# Designing a minibinder for a DUF3795 protein

The target is a DUF3795 domain-containing protein from the PVC group.

Target sequence: MEIAFCGIFCAACELHLKGNKDGKKCKGCTHPSMESKCAVFLCAKEKKVVNCGLCDSFESCEKLIKHHEKPLYRQVARRTCARVKKDGLAAAAAELKTRWTCAACGKLFPWNTTGTCPHCGKQVAVLSEKDG

Starting binder: PFRFDVSGGGATVERRITDDKYMAAFVREQNGRFYAFVAALDKDDNDLPYSEILEARSAEEMAAALERTYRELVRLLQ

Nothing here was measured in a lab: every structure and every effect comes from computational prediction.

Round 1. With the loop swap Asp47Asn, predicted binding is weaker. The binder's Asp47 only grazes the target's His16, and the neutral Asn has no lasting partner. So small a change in contacts does not explain the decline, and the starting design remains the incumbent.

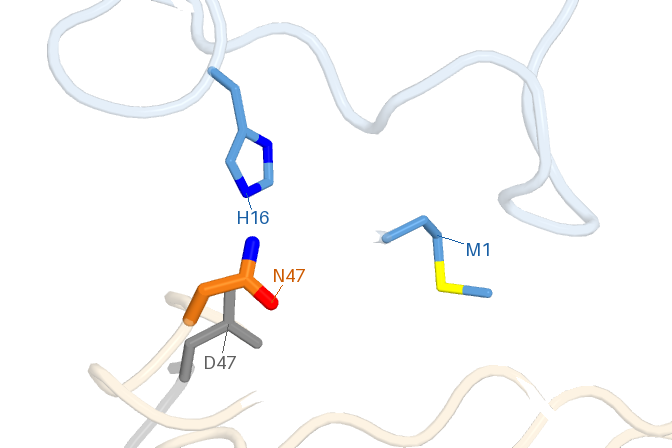
Asp47Asn near the target's Met1 and His16, with the old side chain in gray, the new one in orange and target residues in blue. Each close-up shows one of several predicted models, with close polar atoms joined by dashes; some don't hold up in repeat predictions, and the text doesn't count them.

Round 2. Phe26Trp, Glu29Arg and Ser51Asp together are predicted to be severely damaging. In the incumbent, Phe26 on the second strand rests against the target's Pro32, Glu29 brushes its Lys48, and Ser51 on the fourth strand meets its Met1. The variant cannot be placed reliably, so the added bulk and altered charges remain joint suspects.

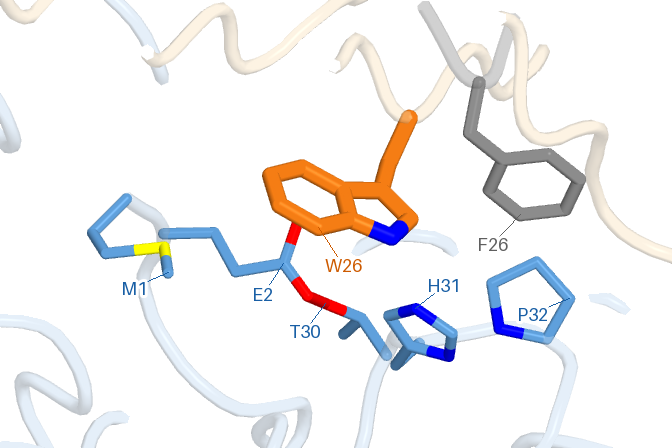
Phe26Trp with the target's Met1, Glu2, Thr30, His31 and Pro32.

Round 3. Ser51Lys alone is expected to make a much weaker binder. Where Ser touches the target's Met1, Lys lies against its Glu2, and the binder's Phe37 and Ile53 both lose contact with Glu2. A positive charge looks attractive beside a glutamate, but the long side chain probably crowds this spot.

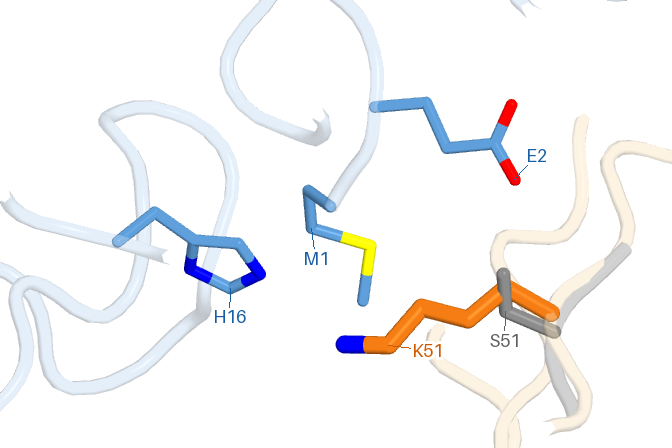
Ser51Lys with the target's Met1, Glu2 and His16.

Round 4. Under Gly8Ser and Glu55Tyr, the modelled interface deteriorates sharply, leaving no trustworthy binding arrangement. Gly8 sits in a loop without a regular target partner, while Glu55, on the fourth strand, hydrogen-bonds to the backbone of the target's Leu89 and Ala90. Losing that carboxylate is a plausible cause, though Ser8 cannot be cleared.

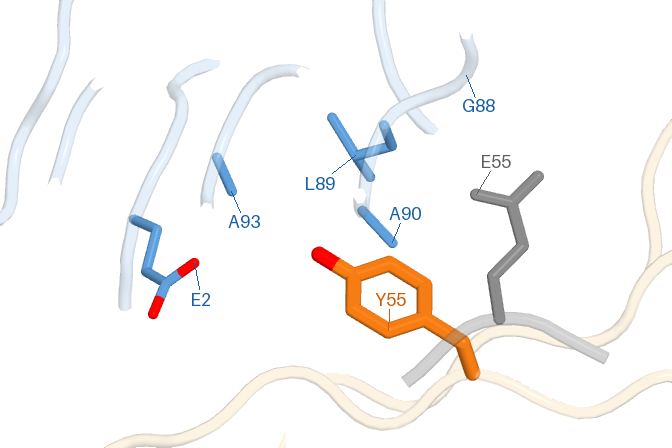
Glu55Tyr with the target's Glu2, Gly88, Leu89, Ala90 and Ala93.

Round 5. Phe26Leu, Arg28Met and Arg75Pro arrive together, and predicted binding is stronger. On the second strand, position 26 trades the target's Pro32 for its Thr30. Arg28 touches the target's Thr30 and Val50 and hydrogen-bonds to the Val50 backbone, whereas Met28 gives up that bond and nestles among Phe5, Lys48 and Val50. A flexible, nonpolar side chain may suit this greasy patch.

Elsewhere, the binder's Phe37 moves from the target's Met1 and Glu2 to its Thr30. Position 75, in the binder's helix, makes no sustained target contact before or after. No swap can take the credit alone, and all three enter the new incumbent.

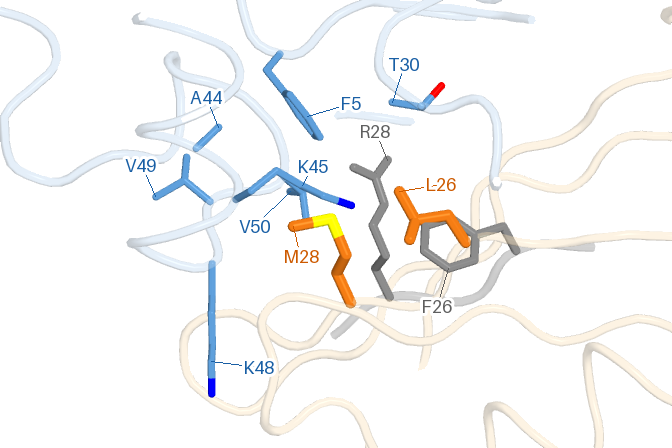
Arg28Met and Phe26Leu with target residues including Phe5, Thr30, Lys48 and Val50.

Round 6. Ile53Thr, on the fourth strand, is predicted to be advantageous. Ile touches just the target's Leu89 in the incumbent. Thr keeps that contact, adds Ala90 and Ala93, and hydrogen-bonds to Glu2 through both side chain and backbone. With a methyl and a hydroxyl, it seems well matched to a boundary between nonpolar and charged surfaces. The binder's Glu52 also gains a salt bridge to the target's Lys97, and Thr53 is carried forward.

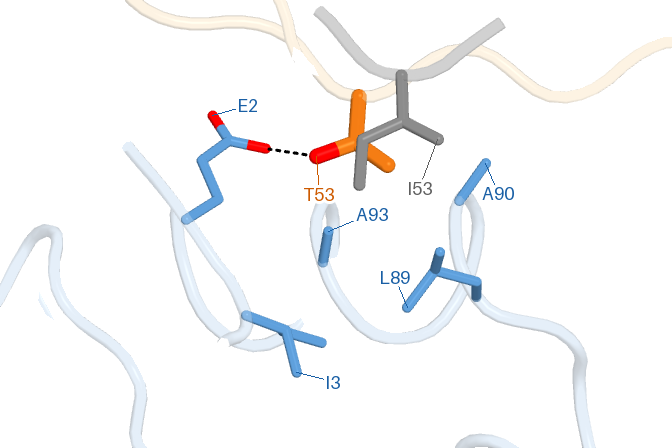
Ile53Thr with the target's Glu2, Ile3, Leu89, Ala90 and Ala93.

Round 7. Glu29Leu plus Glu52Ala leaves predicted binding essentially unchanged. Position 29 skims the target's Lys48 either way. On the fourth strand, Ala52 loses the salt bridge to the target's Lys97 but also removes a negative charge beside its Glu2, and these effects may cancel. The incumbent stays.

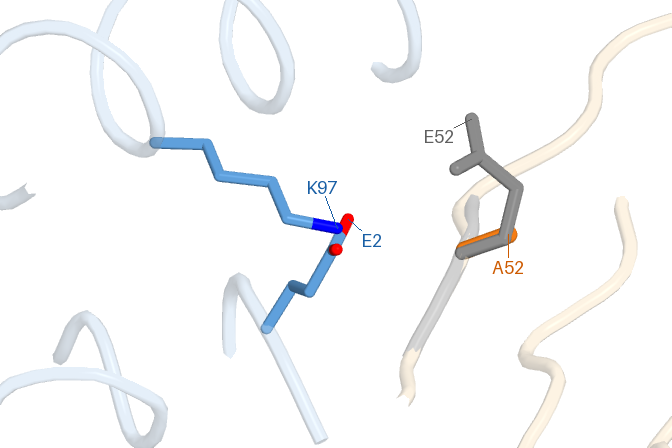
Glu52Ala with the target's Glu2 and Lys97.

Round 8. Combining Gln30Met, Glu52Asp and Glu55Lys greatly reduces predicted binding. On the second strand, Met30 still touches the target's Val49 and Val50, but cannot make Gln's hydrogen bonds to the backbone of Val50 and Leu54. Asp52 and Lys55 find no stable partners, so the links to the target's Lys97, Leu89 and Ala90 at those positions disappear. Losing several polar anchors at once probably accounts for the drop.

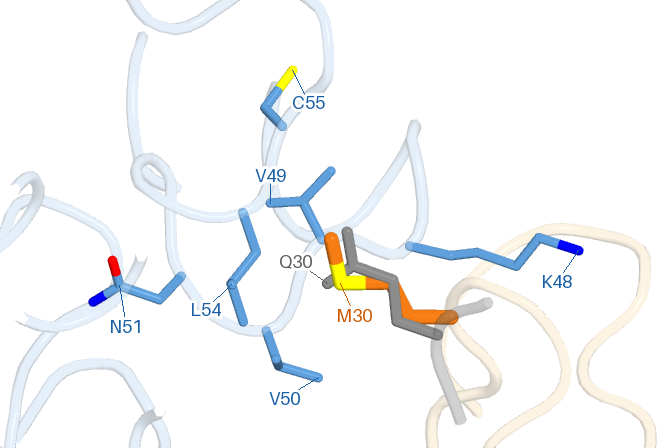
Gln30Met with target residues including Val49, Val50 and Leu54.

Round 9. A design carrying Phe37Thr and Asp47Asn is expected to be a weaker binder. The third-strand ring of Phe37 spans the target's Thr30 and Leu89, while the smaller Thr hydrogen-bonds to Thr30 and touches Met1 but loses Leu89. Position 47 exchanges a hydrogen bond to the target's His31 for contact with His16. Reduced nonpolar coverage may matter, although either swap could be responsible.

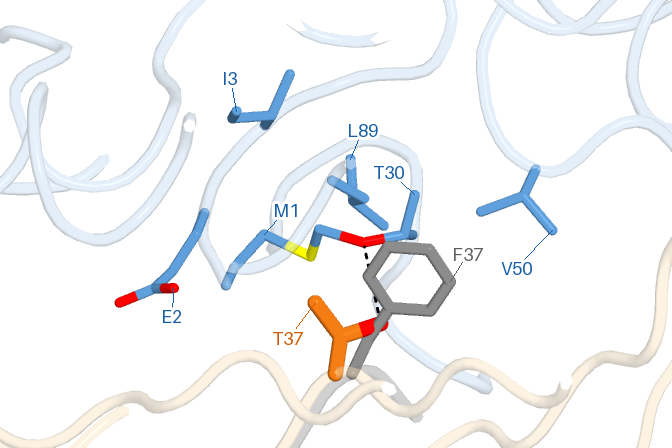
Phe37Thr with target residues including Met1, Thr30, Val50 and Leu89.

Round 10. The modelled interface deteriorates with Glu29Ala and Leu41Ile. Ala29, like Glu, scarcely reaches the target's Lys48. On the third strand, Leu41 leans against the target's His31, which Ile only grazes, perhaps because it branches closer to the backbone. The binder's Thr53 also loses its backbone bond to the target's Glu2 and its contact with Ala93. Neither swap is isolated, and neither is kept.

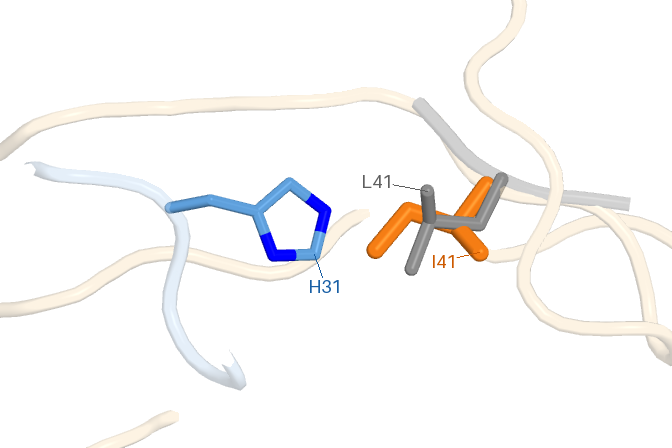
Leu41Ile with the target's His31.

Round 11. Asp44Asn is predicted to be tolerated, with no real gain or loss. Neither side chain engages the target consistently from this loop position, so its charge appears to matter little. The incumbent keeps Asp44.

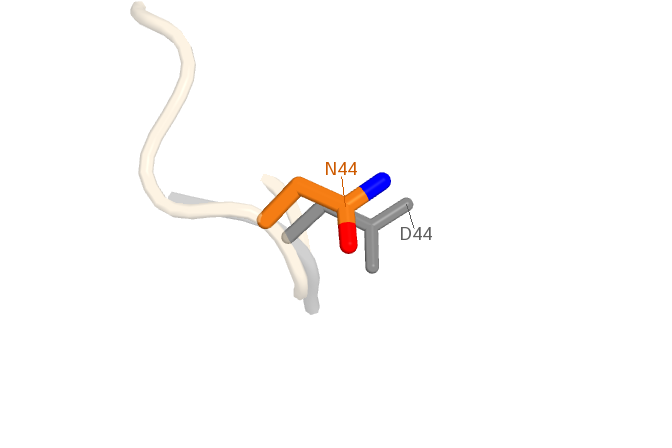
Asp44Asn, with no target residue close enough to draw.

Round 12. With Ser51Trp, predicted binding is far weaker. The incumbent's Ser51 now tucks against the target's Met1 and Glu2, hydrogen-bonds to Glu2, and bonds through its backbone to Lys97. The Trp variant has no dependable docking position, which suggests that a large ring cannot fit here.

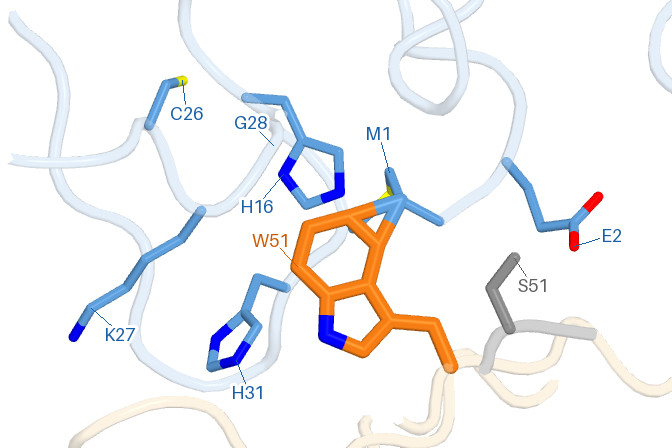
Ser51Trp with target residues including Met1, Glu2, His16 and His31.

Round 13. Ser51Leu is predicted to be heavily damaging, and its placement on the target is also uncertain. Leu is smaller than Trp, but still outgrows Ser and lacks the hydroxyl that bonds to the target's Glu2. Taken with Lys and Trp, it points to a site that wants something small and probably polar.

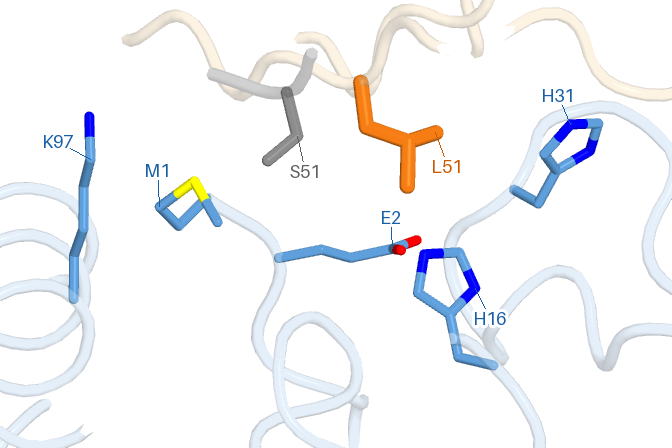
Ser51Leu with target residues including Met1, Glu2 and Lys97.

Round 14. Met28Pro, Leu41Phe and Glu52Ser are expected to give a far weaker binder, and no convincing complex emerges. The swaps replace residues that meet the target's Phe5 patch, His31 and Lys97, respectively. Proline lacks a backbone NH and may disrupt the second strand, but its share of the loss is unknown.

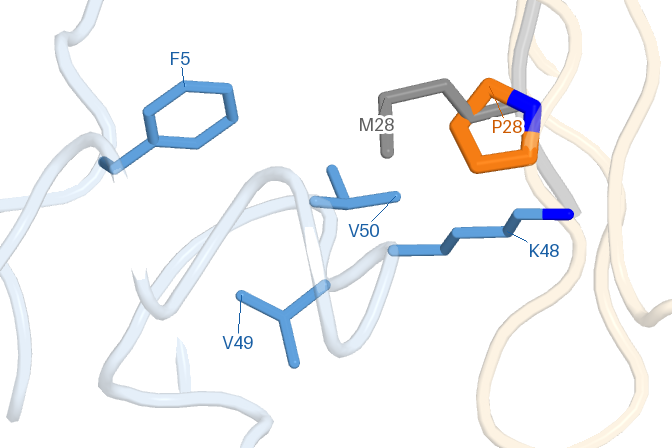
Met28Pro with the target's Phe5, Lys48, Val49 and Val50.

Round 15. After Glu52Arg, predicted binding is about the same. Glu pairs with the target's Lys97 while sitting near the like-charged Glu2. Arg removes that repulsion but brings its own beside Lys97. Between opposite charges, neither sign appears to have an edge, so the incumbent retains Glu52.

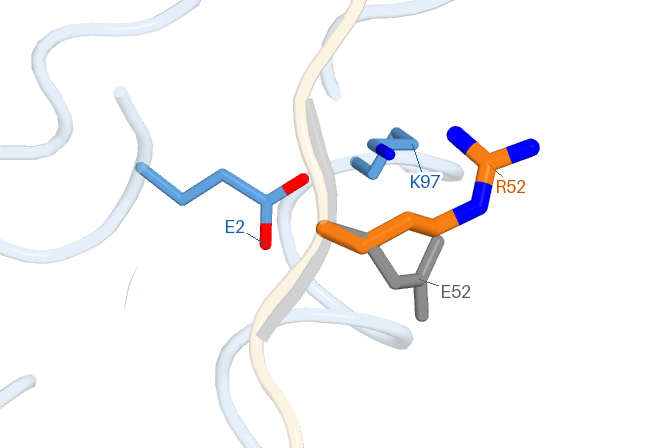
Glu52Arg with the target's Glu2 and Lys97.

Round 16. The modelled interface deteriorates badly with Gln30Lys, Leu41Tyr and Glu55Ile, and the binder has no credible placement. As in round 8, both residues that bond to the target's backbone around Val50 and Leu89 are replaced. That is a likely cause, though a bulky Tyr beside the target's His31 could contribute.

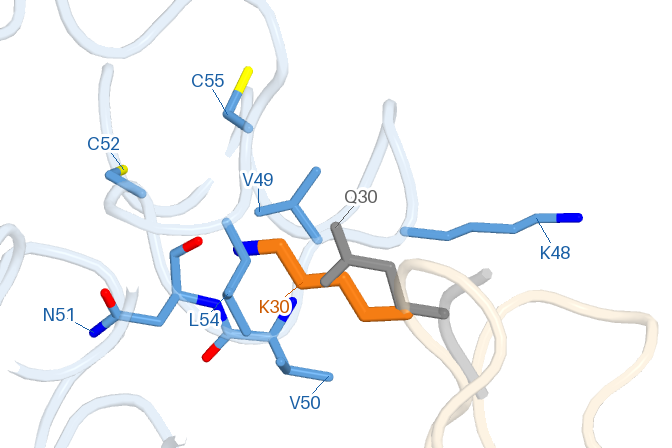
Gln30Lys, with the variant laid onto the earlier design's pose, beside target residues including Val49, Val50 and Leu54.

Round 17. Pro1Gly with Asp47Asn improves predicted binding. The binder's first residue has no persistent target contact in either form. Asn47 gives up Asp's hydrogen bond to the target's His31, but touches His16 and bonds to the backbone of Lys27, while the binder's Asp45 gains a backbone bond to His31. Asn47 also appears in rounds 1 and 9, where predicted binding falls, so any benefit may depend on its surroundings or come from Gly1. Both swaps join the incumbent.

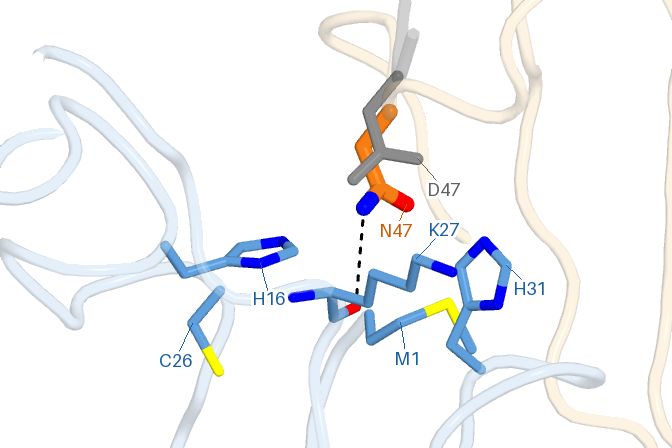
Asp47Asn with the target's Met1, His16, Cys26, Lys27 and His31.

The best design comes from round 17 and carries Pro1Gly, Phe26Leu, Arg28Met, Asp47Asn, Ile53Thr and Arg75Pro. Its interface is modelled with confidence, and its predicted binding is much stronger than the starting design's.

Final binder: GFRFDVSGGGATVERRITDDKYMAALVMEQNGRFYAFVAALDKDDNNLPYSETLEARSAEEMAAALERTYRELVPLLQ

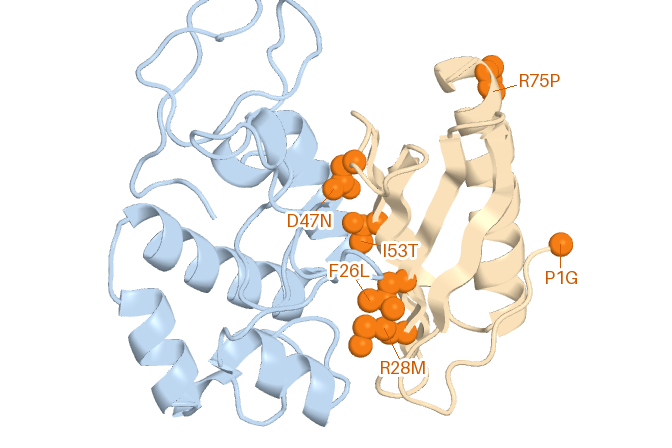
The final complex, with the target in pale blue, the binder in pale orange and side chains that differ from the start as orange spheres.

For this target, the predictions favor small polar side chains on the binder's fourth strand: Ser51 beside the target's Met1 and Glu2, and Thr53 between its Glu2 and Leu89. These have the clearest support, from single swaps. The predictions also favor keeping Gln30 and Glu55, which hydrogen-bond to the target's backbone at Val50/Leu54 and Leu89/Ala90, although both are only ever changed alongside other residues.

Between those anchors, the preferred design uses the nonpolar and aromatic side chains of Leu26, Met28, Tyr35 and Phe37 to cover the target's Phe5, Thr30, Pro32, Val50 and Leu89, with Leu41 against its His31. Binder positions 44 and 52 look permissive, while Asn47 seems to depend on context. The predictions argue against larger side chains at binder position 51 and, less directly, against removing the backbone-binding groups at 30 and 55, shrinking Phe37 or putting proline at 28.